Client: The target is a peptidyl-prolyl cis-trans isomerase from Pseudomonadota.

Target sequence: MRRRSLLLLLALLAPLAASAQDRVQQFTIIDDRVGDGFVALEGMHAAVTYTGWVYDADAPDHKGRQFDASMDPDNPFVFRIGTRRVIRGWNMGLPGMRIGGKRTLLLPPEDAYGAEGAPPMIPPYASLIFEIELHGLEQR

Starting nanobody: QVQLQESGGGLVQPGGSLRLSCAASGDVDSIIVMGWYRQSPGKQRELVATIRFGDNKYHVYSVKGRFTISRENAKNAWYLQMNSLKPEDTGVYYCHALDYDRENSWGQGTQVTVSS

The predicted pose of the binder on its target:
């Protein structure tokens, strides 16, 4: 009587490296500090300092490569809230800030540079983290 | 929709200078990234220089110190000043824009030829 060979199928599951490139799933505002001053509204010119990183799930605080900074409060970056000359996430993230406040913004690619990125510093489909501090507001 | 038109290309001797211009028309108030790319014969199109919002400029290593990107928002234009030109800078130069809706626009290109 011949042995039935039980073929043990050892499926070597190579981990499908979840190419869940960890990304920001949705636009997120974190108020690191709520300011005492006037509130930022659409149409105002906001004077800010900021730092920007590419999101990296494996990095401390998910802050990967720093791609930008403007940190001199005596020479801040000024933009009109609602301008189409900045990325969407800034127009979404600045309203409701008060002067003296600080926010962390988590941006999915659709609220940043999207599929193309901004090579070489910002890769295709990159999520971004910004820390933004509001120093001043002017109405036009 | 943004339309782009390059100008300023031409033939120049090694060590010479050229200034490329990119004029934007259409929905120009939506541009968030401005750029210059080039394509040398037999090679893929490569980045040369960019400006992001916040006046953040980048130049690739091979042109750093020789080329300067700049912009003139009042004219909806950006430029590439090219100094100390080398034969390896020969190629078709394209201006590029990324807009607020993350749509890309390209010019038709301008030829730059660096030869004796």
């Amino acid at each position: 009587m011949r042995r039935r060979s039980l073929l043990l199928l050892l499926a070597l599951l190579a981990p499908l490296a979840a190419s869940a490139q960890d990304r920001v799933q949705q636009f997120t505002i974190i108020d690191d500090r709520v300011g005492d001053g006037f509130v930022a509204l659409e149409g105002m010119h906001a004077a800010v300092t900021y730092t920007g990183w590419v999101y990296d799930a494996d990095a401390p605080d998910h802050k990967g490569r720093q791609f930008d900074a403007s940190m001199d409060p005596d020479n801040p970056f000024v933009f009109r809230i609602g301008t189409r000359r900045v990325i969407r996430g800034w127009n979404m993230g600045l309203p409701g800030m008060r002067i003296g406040g600080k926010r962390t913004l988590l941006l999915p690619p659709e609220d940043a540079y999207g599929a193309e990125g901004a090579p070489p510093m910002i890769p295709p489909y990159a999520s971004l983290i910004f820390e933004i501090e509001l120093h001043g507001l002017e109405q036009r | 929709q943004v339309q782009l038109q390059e100008s300023g290309g031409g033939l120049v001797q090694p060590g010479g200078s050229l200034r490329l211009s990119c004029a934007a028309s259409g929905d120009v108030d939506s541009i968030i990234v401005m750029g210059w790319y080039r394509q040398s014969p037999g090679k893929q199109r490569e980045l040369v220089a960019t400006i992001r919002f916040g006046d953040n400029k980048y130049h690739v290593y091979s042109v750093k110190g020789r080329f300067t990107i700049s912009r003139e928002n009042a004219k909806n234009a950006w430029y590439l000043q090219m100094n100390s030109l080398k034969p390896e800078d020969t190629g078709v130069y394209y201006c590029h824009a990324l807009d607020y809706d993350r749509e890309n626009s390209w010019g038709q290109g301008t030829q730059v030829t660096v030869s004796s």

Consultant: Every structure and binding effect we discuss is a computational prediction, not a measurement.

Client: Numbering sequentially along each chain, what do V28I and D29Q do in the binder's CDR1?

Consultant: Computed binding goes down, so the starting design remains our baseline. Binder position 28 hardly reaches the target with either side chain. D29 forms a salt bridge with target R85, which glutamine reduces to a hydrogen bond. Losing the charge pair is a plausible cause, though the swaps aren't separated.

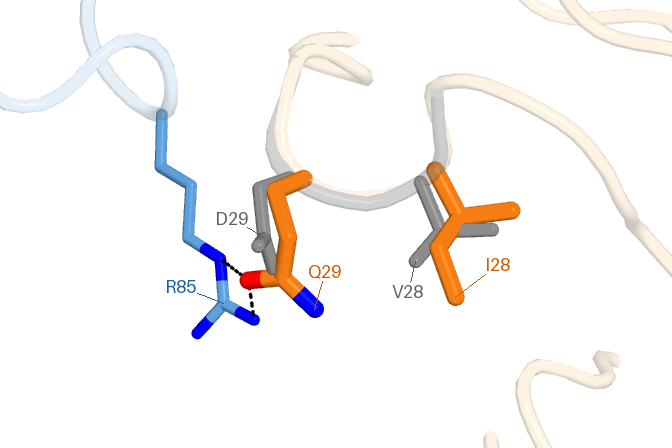
D29Q and V28I by target R85, with old side chains gray, new ones orange and target residues blue. Throughout, dashed lines are the polar contacts of just the one model drawn; some don't hold up in repeat predictions, and the text doesn't count them.

Client: What about Y100W with D101Y, in CDR3?

Consultant: The calculation strongly disfavors this mutant. Binder Y100 lies against target R84, V86 and R88 and hydrogen-bonds to N91; tryptophan stays on the arginines but bonds to the V86 backbone instead. Binder D101's salt bridges to both arginines give way to a tyrosine hydrogen bond with R84. Added bulk and lost charge may both matter.

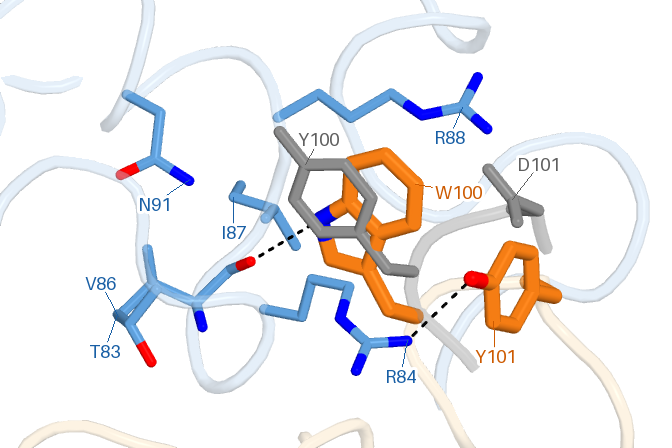
Y100W and D101Y among target R84, V86, R88 and N91.

Client: And N56R in CDR2 with R102L in CDR3?

Consultant: They are predicted to improve binding, and both enter the baseline. Binder N56 hydrogen-bonds to target D68, whereas arginine forms a salt bridge there and reaches the A69 backbone. Binder R102 sits near the similarly charged target R88. Leucine removes that likely repulsion and still touches target E110 and Y113, although a hydrogen bond to E110's backbone goes. Better charge matching at either site could explain the gain.

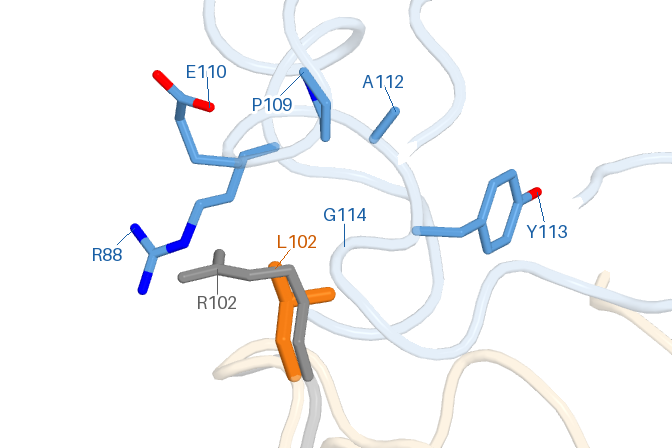
R102L near target R88, E110 and Y113.

Client: How does S30W fare in CDR1?

Consultant: Computed binding is about the same, so serine stays. Tryptophan still rests against target R84 but lacks serine's hydrogen bond to it, and binder D101 loses its salt bridge to that arginine. Perhaps the broad ring compensates, or those bonds contribute little.

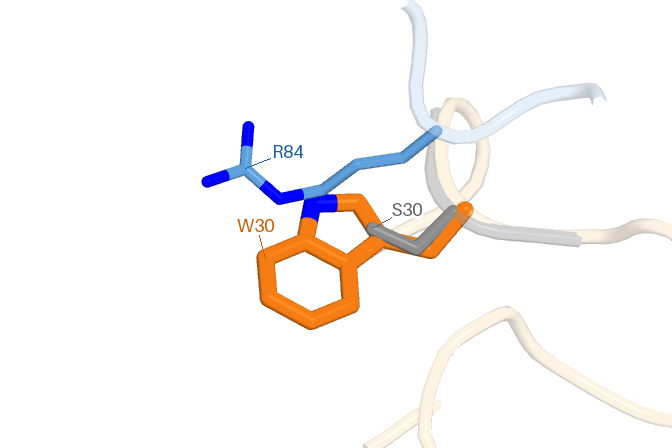
S30W beside target R84.

Client: What if the tryptophan goes next door, as D29W?

Consultant: The predicted effect is neutral, and D29 is kept. Its salt bridge with target R85 is replaced by ring packing against the same residue. An acid is therefore not indispensable here; aromatic rings often sit well against arginine, which may offset the loss.

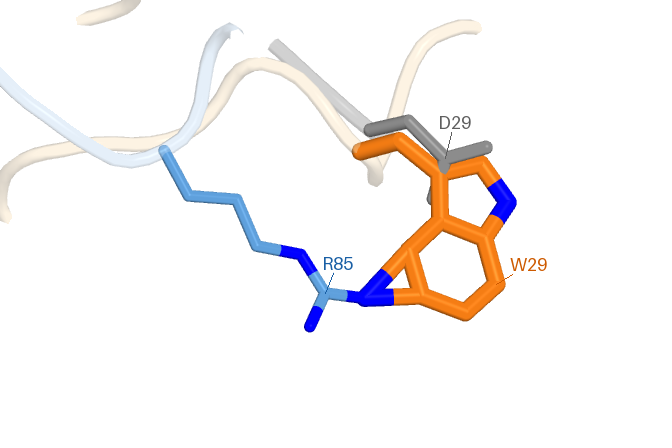
D29W beside target R85.

Client: And I31V, also in CDR1?

Consultant: The calculation is indifferent, so the baseline stands. Both side chains only graze target R84 and R85, so trimming a carbon changes little at the interface.

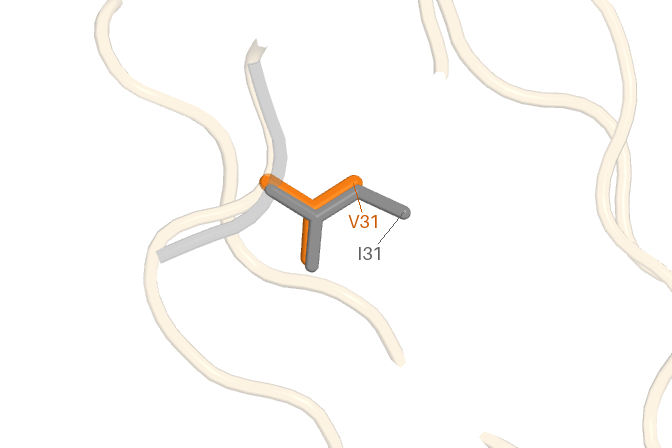
I31V, with no target residue near enough to be drawn.

Client: What happens with R52W and F53Q in CDR2?

Consultant: Computed binding drops sharply. Binder R52 has a salt bridge to target D68 and a hydrogen bond to Y113; tryptophan trades these for nonpolar contact with F67, A118, M121 and I122. Binder F53 nestles here among target F77, F79, R85 and V86, while glutamine retains just F77 and V86. A polar amide probably suits that greasy pocket poorly, but either swap could be responsible.

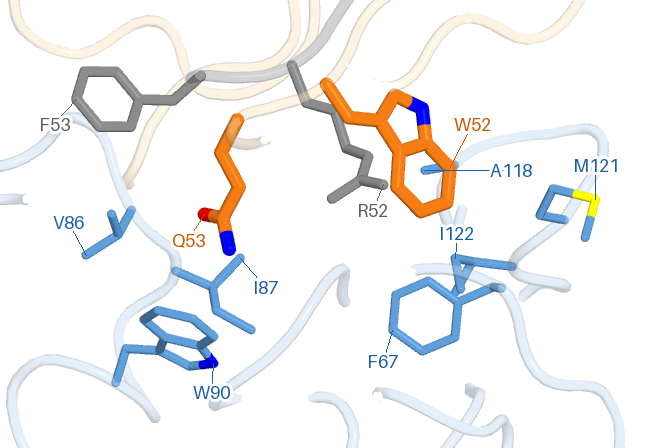
R52W and F53Q amid target F67, V86, W90, M121 and I122.

Client: How about Y100L and N104L in CDR3?

Consultant: The predicted effect is negative, and neither is kept. Binder L100 touches target R84, I87 and R88 but cannot make tyrosine's hydrogen bond to N91. L104 meets target E116 as asparagine does, now placing a nonpolar group beside a charge. Target R84 also loses its polar links to binder S30 and D101, so the cause can't be singled out.

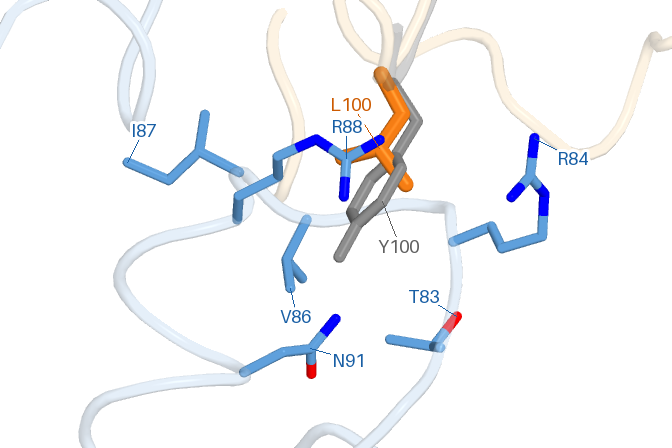
Y100L near target R84, I87, R88 and N91.

Client: What does V33L do in CDR1?

Consultant: It leaves computed binding essentially level, and valine remains. The longer side chain exchanges contact with target Y113 for contact with A118, apparently an even trade.

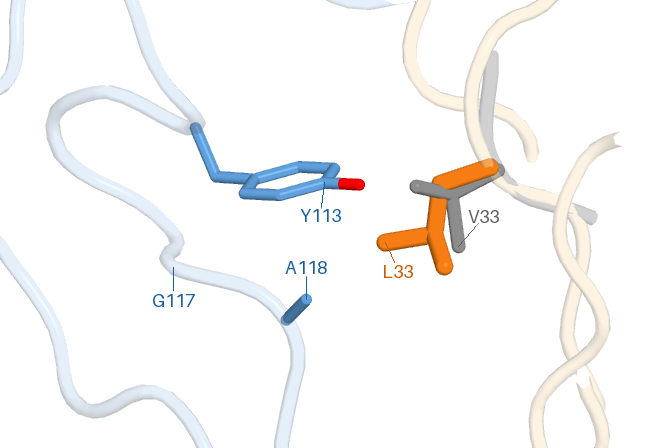
V33L with target Y113, G117 and A118.

Client: Suppose V28I in CDR1 is paired with Y100E in CDR3?

Consultant: That mutant is predicted to impair binding greatly. Binder position 28 still only brushes target R85. E100 gains salt bridges with target R84 and R88 but gives up tyrosine's contacts with V86 and N91, and binder S30 loses its hydrogen bond to R84. Stripping water from the carboxylate may cost more than the bridges repay, though the contacts don't establish that.

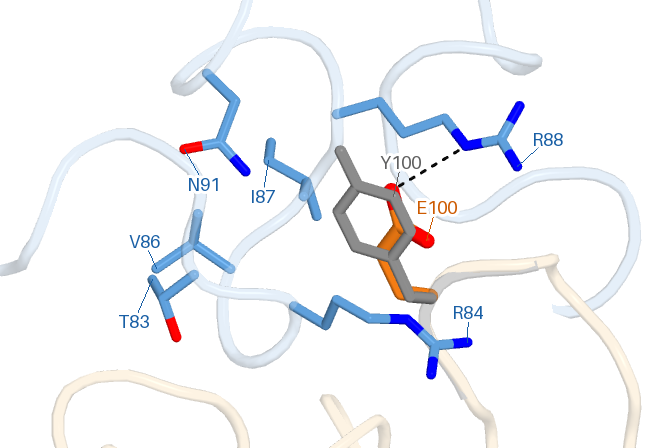
Y100E near target R84, V86, R88 and N91.

Client: And G54T in CDR2?

Consultant: Computed binding goes up, and T54 joins the baseline. Glycine has only a glancing contact with target F77. Threonine leans on target Y50 and hydrogen-bonds to D68, suggesting that its methyl and hydroxyl suit a spot that is part aromatic, part acidic. Elsewhere, binder R52 gains a hydrogen bond to target F67's backbone, while binder S30 loses its bond to R84. As a lone swap, G54T earns the credit.

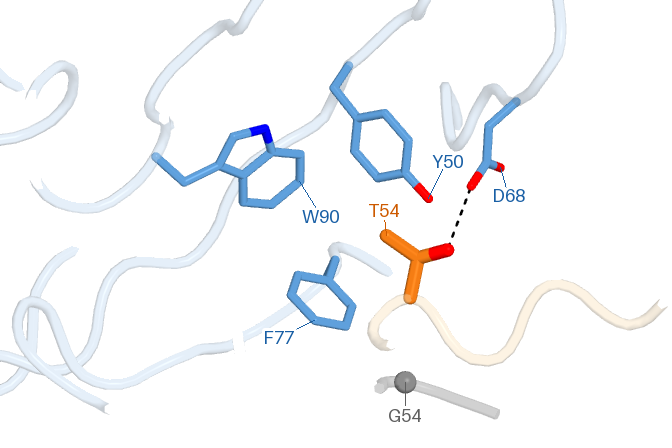
G54T among target Y50, D68, F77 and W90.

Client: What is the effect of I32K in CDR1?

Consultant: It is heavily disfavored by the calculation. Binder I32 tucks against target R85, V86 and Y113. The lysine mutant can't be placed reliably on the target, so its contacts are unknown. My inference is that a positive charge is unwelcome in a largely nonpolar site bordered by arginines.

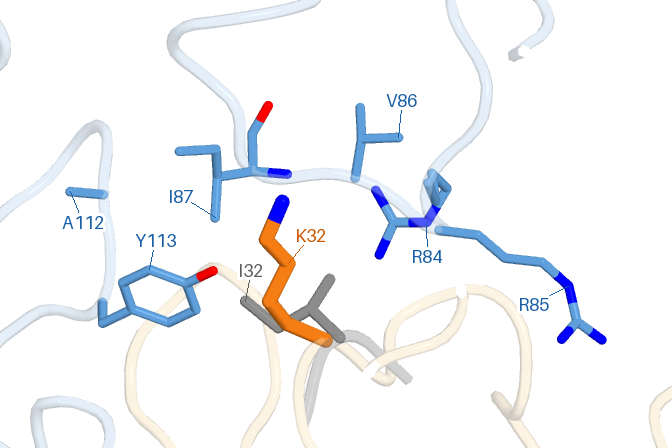
I32K overlaid on the baseline's pose, with target R84, R85, V86 and Y113.

Client: How do R52L in CDR2 and Y100S in CDR3 come out?

Consultant: Predicted binding barely moves, so the baseline holds. Binder L52 touches target F67, giving up arginine's salt bridge to D68 and its packing with Y113, A118 and I122. Binder R56 loses its D68 bridge too. S100 replaces tyrosine's contacts with a hydrogen bond to target R84's backbone. New contacts may compensate: binder D29, V33 and L47 pick up the target's R85 backbone, A118 and P119, respectively.

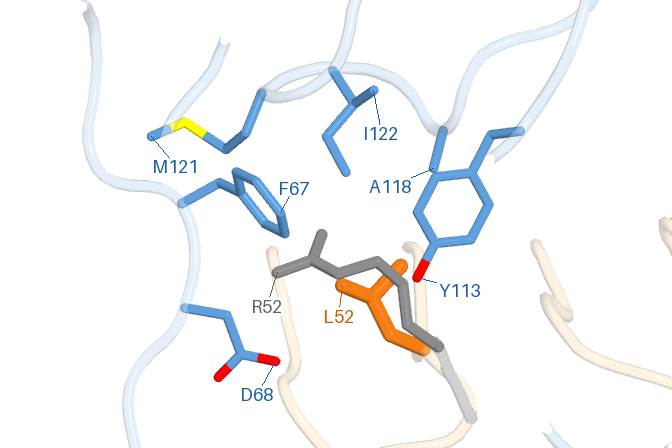
R52L near target F67, D68, Y113 and I122.

Client: What about D29E in CDR1 with L102V in CDR3?

Consultant: The calculation disfavors the pair. Binder E29 preserves the salt bridge with target R85. V102 keeps leucine's contact with target Y113 but touches G114 in place of E110. Such modest contact changes don't clearly explain the decline.

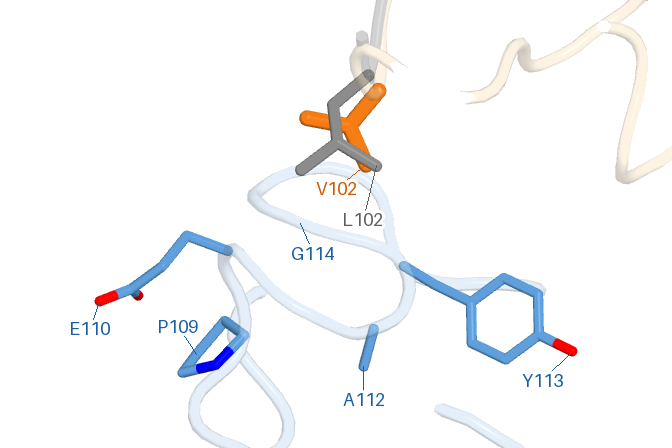
L102V beside target E110, Y113 and G114.

Client: And N104R in CDR3?

Consultant: The predicted effect is negligible, so N104 stays. Simple contact with target E116 becomes a salt bridge, and binder L47 and T50 gain contacts with target P119. Water competes well for charged groups, which may be why the extra bridge brings no benefit.

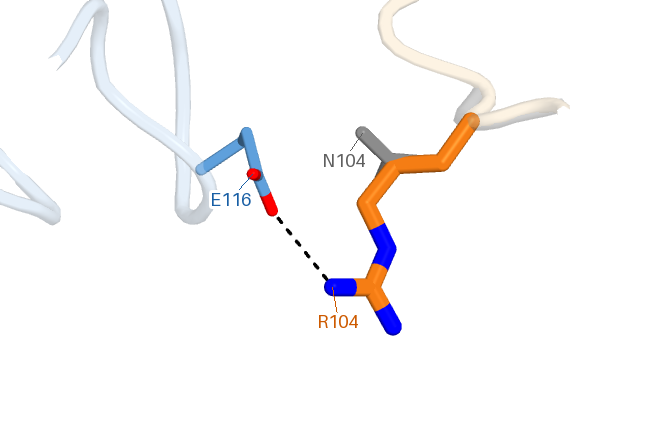
N104R beside target E116.

Client: In the same loop, what does D101E do?

Consultant: Computed binding holds steady, and the swap isn't adopted. In this baseline, binder D101 pairs with target R84, while the longer glutamate reaches R88 as well. Restraining a more flexible side chain might cancel that gain.

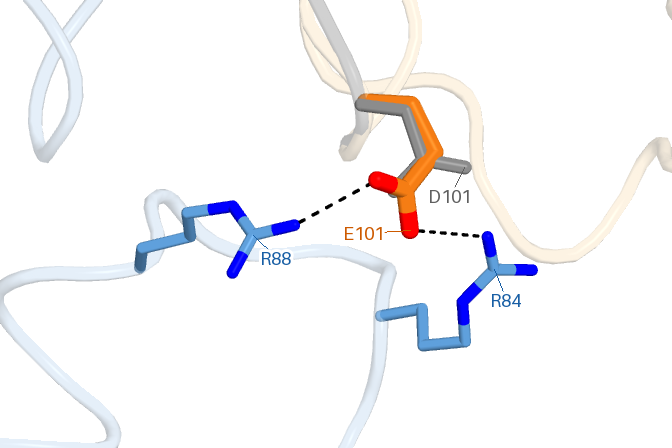
D101E with target R84 and R88.

Client: How does M34V in CDR1 fare alongside Y100S in CDR3?

Consultant: The calculation shows no real preference, leaving the baseline in place. Binder position 34 makes no lasting target contact either way. S100 again trades tyrosine's contacts for a bond to target R84's backbone, while binder V33 reaches target A118, and binder L47 and T50 reach P119. So tyrosine appears replaceable, and losing its N91 bond can't alone explain the other mutants at 100.

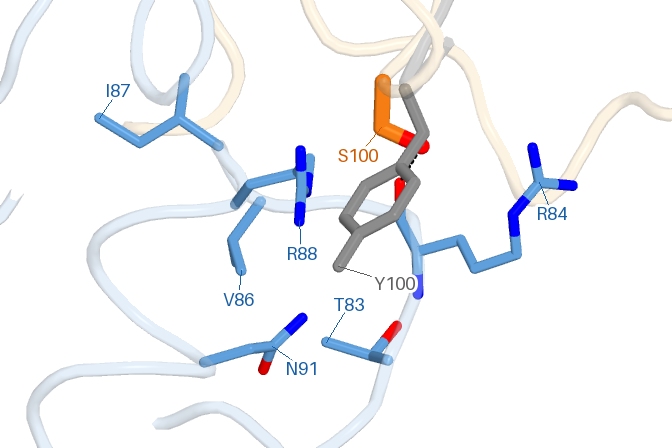
Y100S near target R84, V86, R88 and N91.

Client: And T54N in CDR2 with L98F in CDR3?

Consultant: The predicted effect is strongly negative. Binder N54 touches target F77, abandoning threonine's contacts with Y50 and D68. F98 meets target Y113 as leucine does, but binder I32 and V33 both lose contact with that tyrosine. The larger ring may crowd them away, though its share can't be separated from that of T54N.

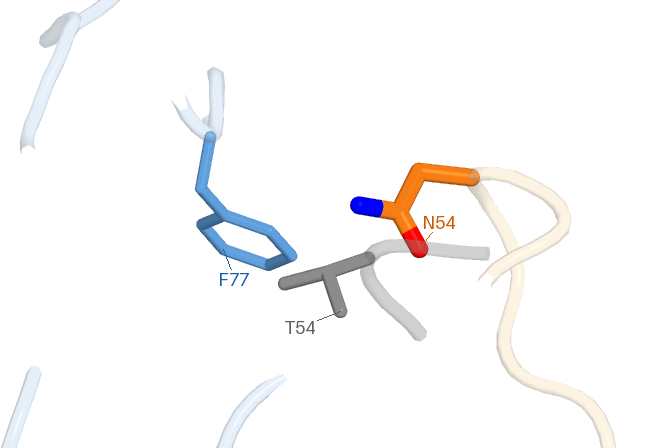
T54N near target F77, with the baseline binder overlaid on the mutant's pose.

Client: Which design is best overall?

Consultant: The one carrying G54T, N56R and R102L. Its computed binding is far better than the starting nanobody's, and its interface is predicted with confidence.

Final sequence: QVQLQESGGGLVQPGGSLRLSCAASGDVDSIIVMGWYRQSPGKQRELVATIRFTDRKYHVYSVKGRFTISRENAKNAWYLQMNSLKPEDTGVYYCHALDYDLENSWGQGTQVTVSS

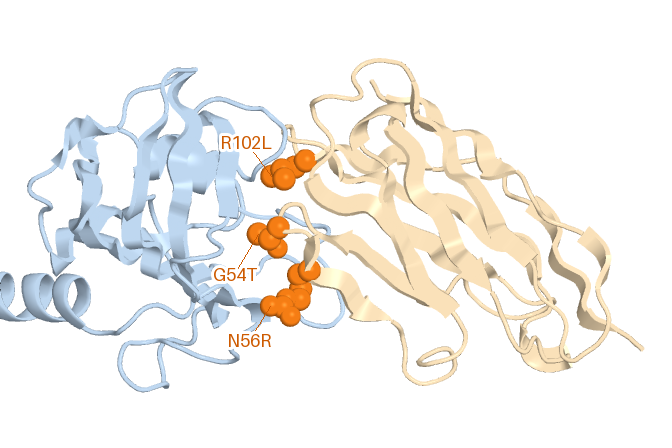
The final complex, with the target pale blue, the binder pale orange and the side chains from G54T, N56R and R102L as orange spheres.

Client: So what does this target want from a binder?

Consultant: The predictions favor a nonpolar center with matched charges around it. Binder F53 sits among target F77, V86, I87 and W90, and joins binder I32, V33, L98 and L102 around target Y113. Keep those binder positions hydrophobic.

Around target D68, the favored design offers threonine at binder position 54, the only gain traced to a single swap, and arginines at 52 and 56. R56 is favored jointly with L102, which removes a positive charge near target R88. The target's R84 and R85 are met by binder acids D27, D29 and D101, although tryptophan is tolerated at 29 and glutamate at 101. Binder position 100 accepts tyrosine or, in the pairs tried, serine.

The predictions argue most directly against lysine at binder position 32. They also weigh heavily against R52W with F53Q, Y100W with D101Y, V28I with Y100E, and T54N with L98F, without dividing the blame within each pair. Extra salt bridges at 101 or 104 leave computed binding level, so the calculation gives little reason to chase more of them, least of all at the expense of the nonpolar center.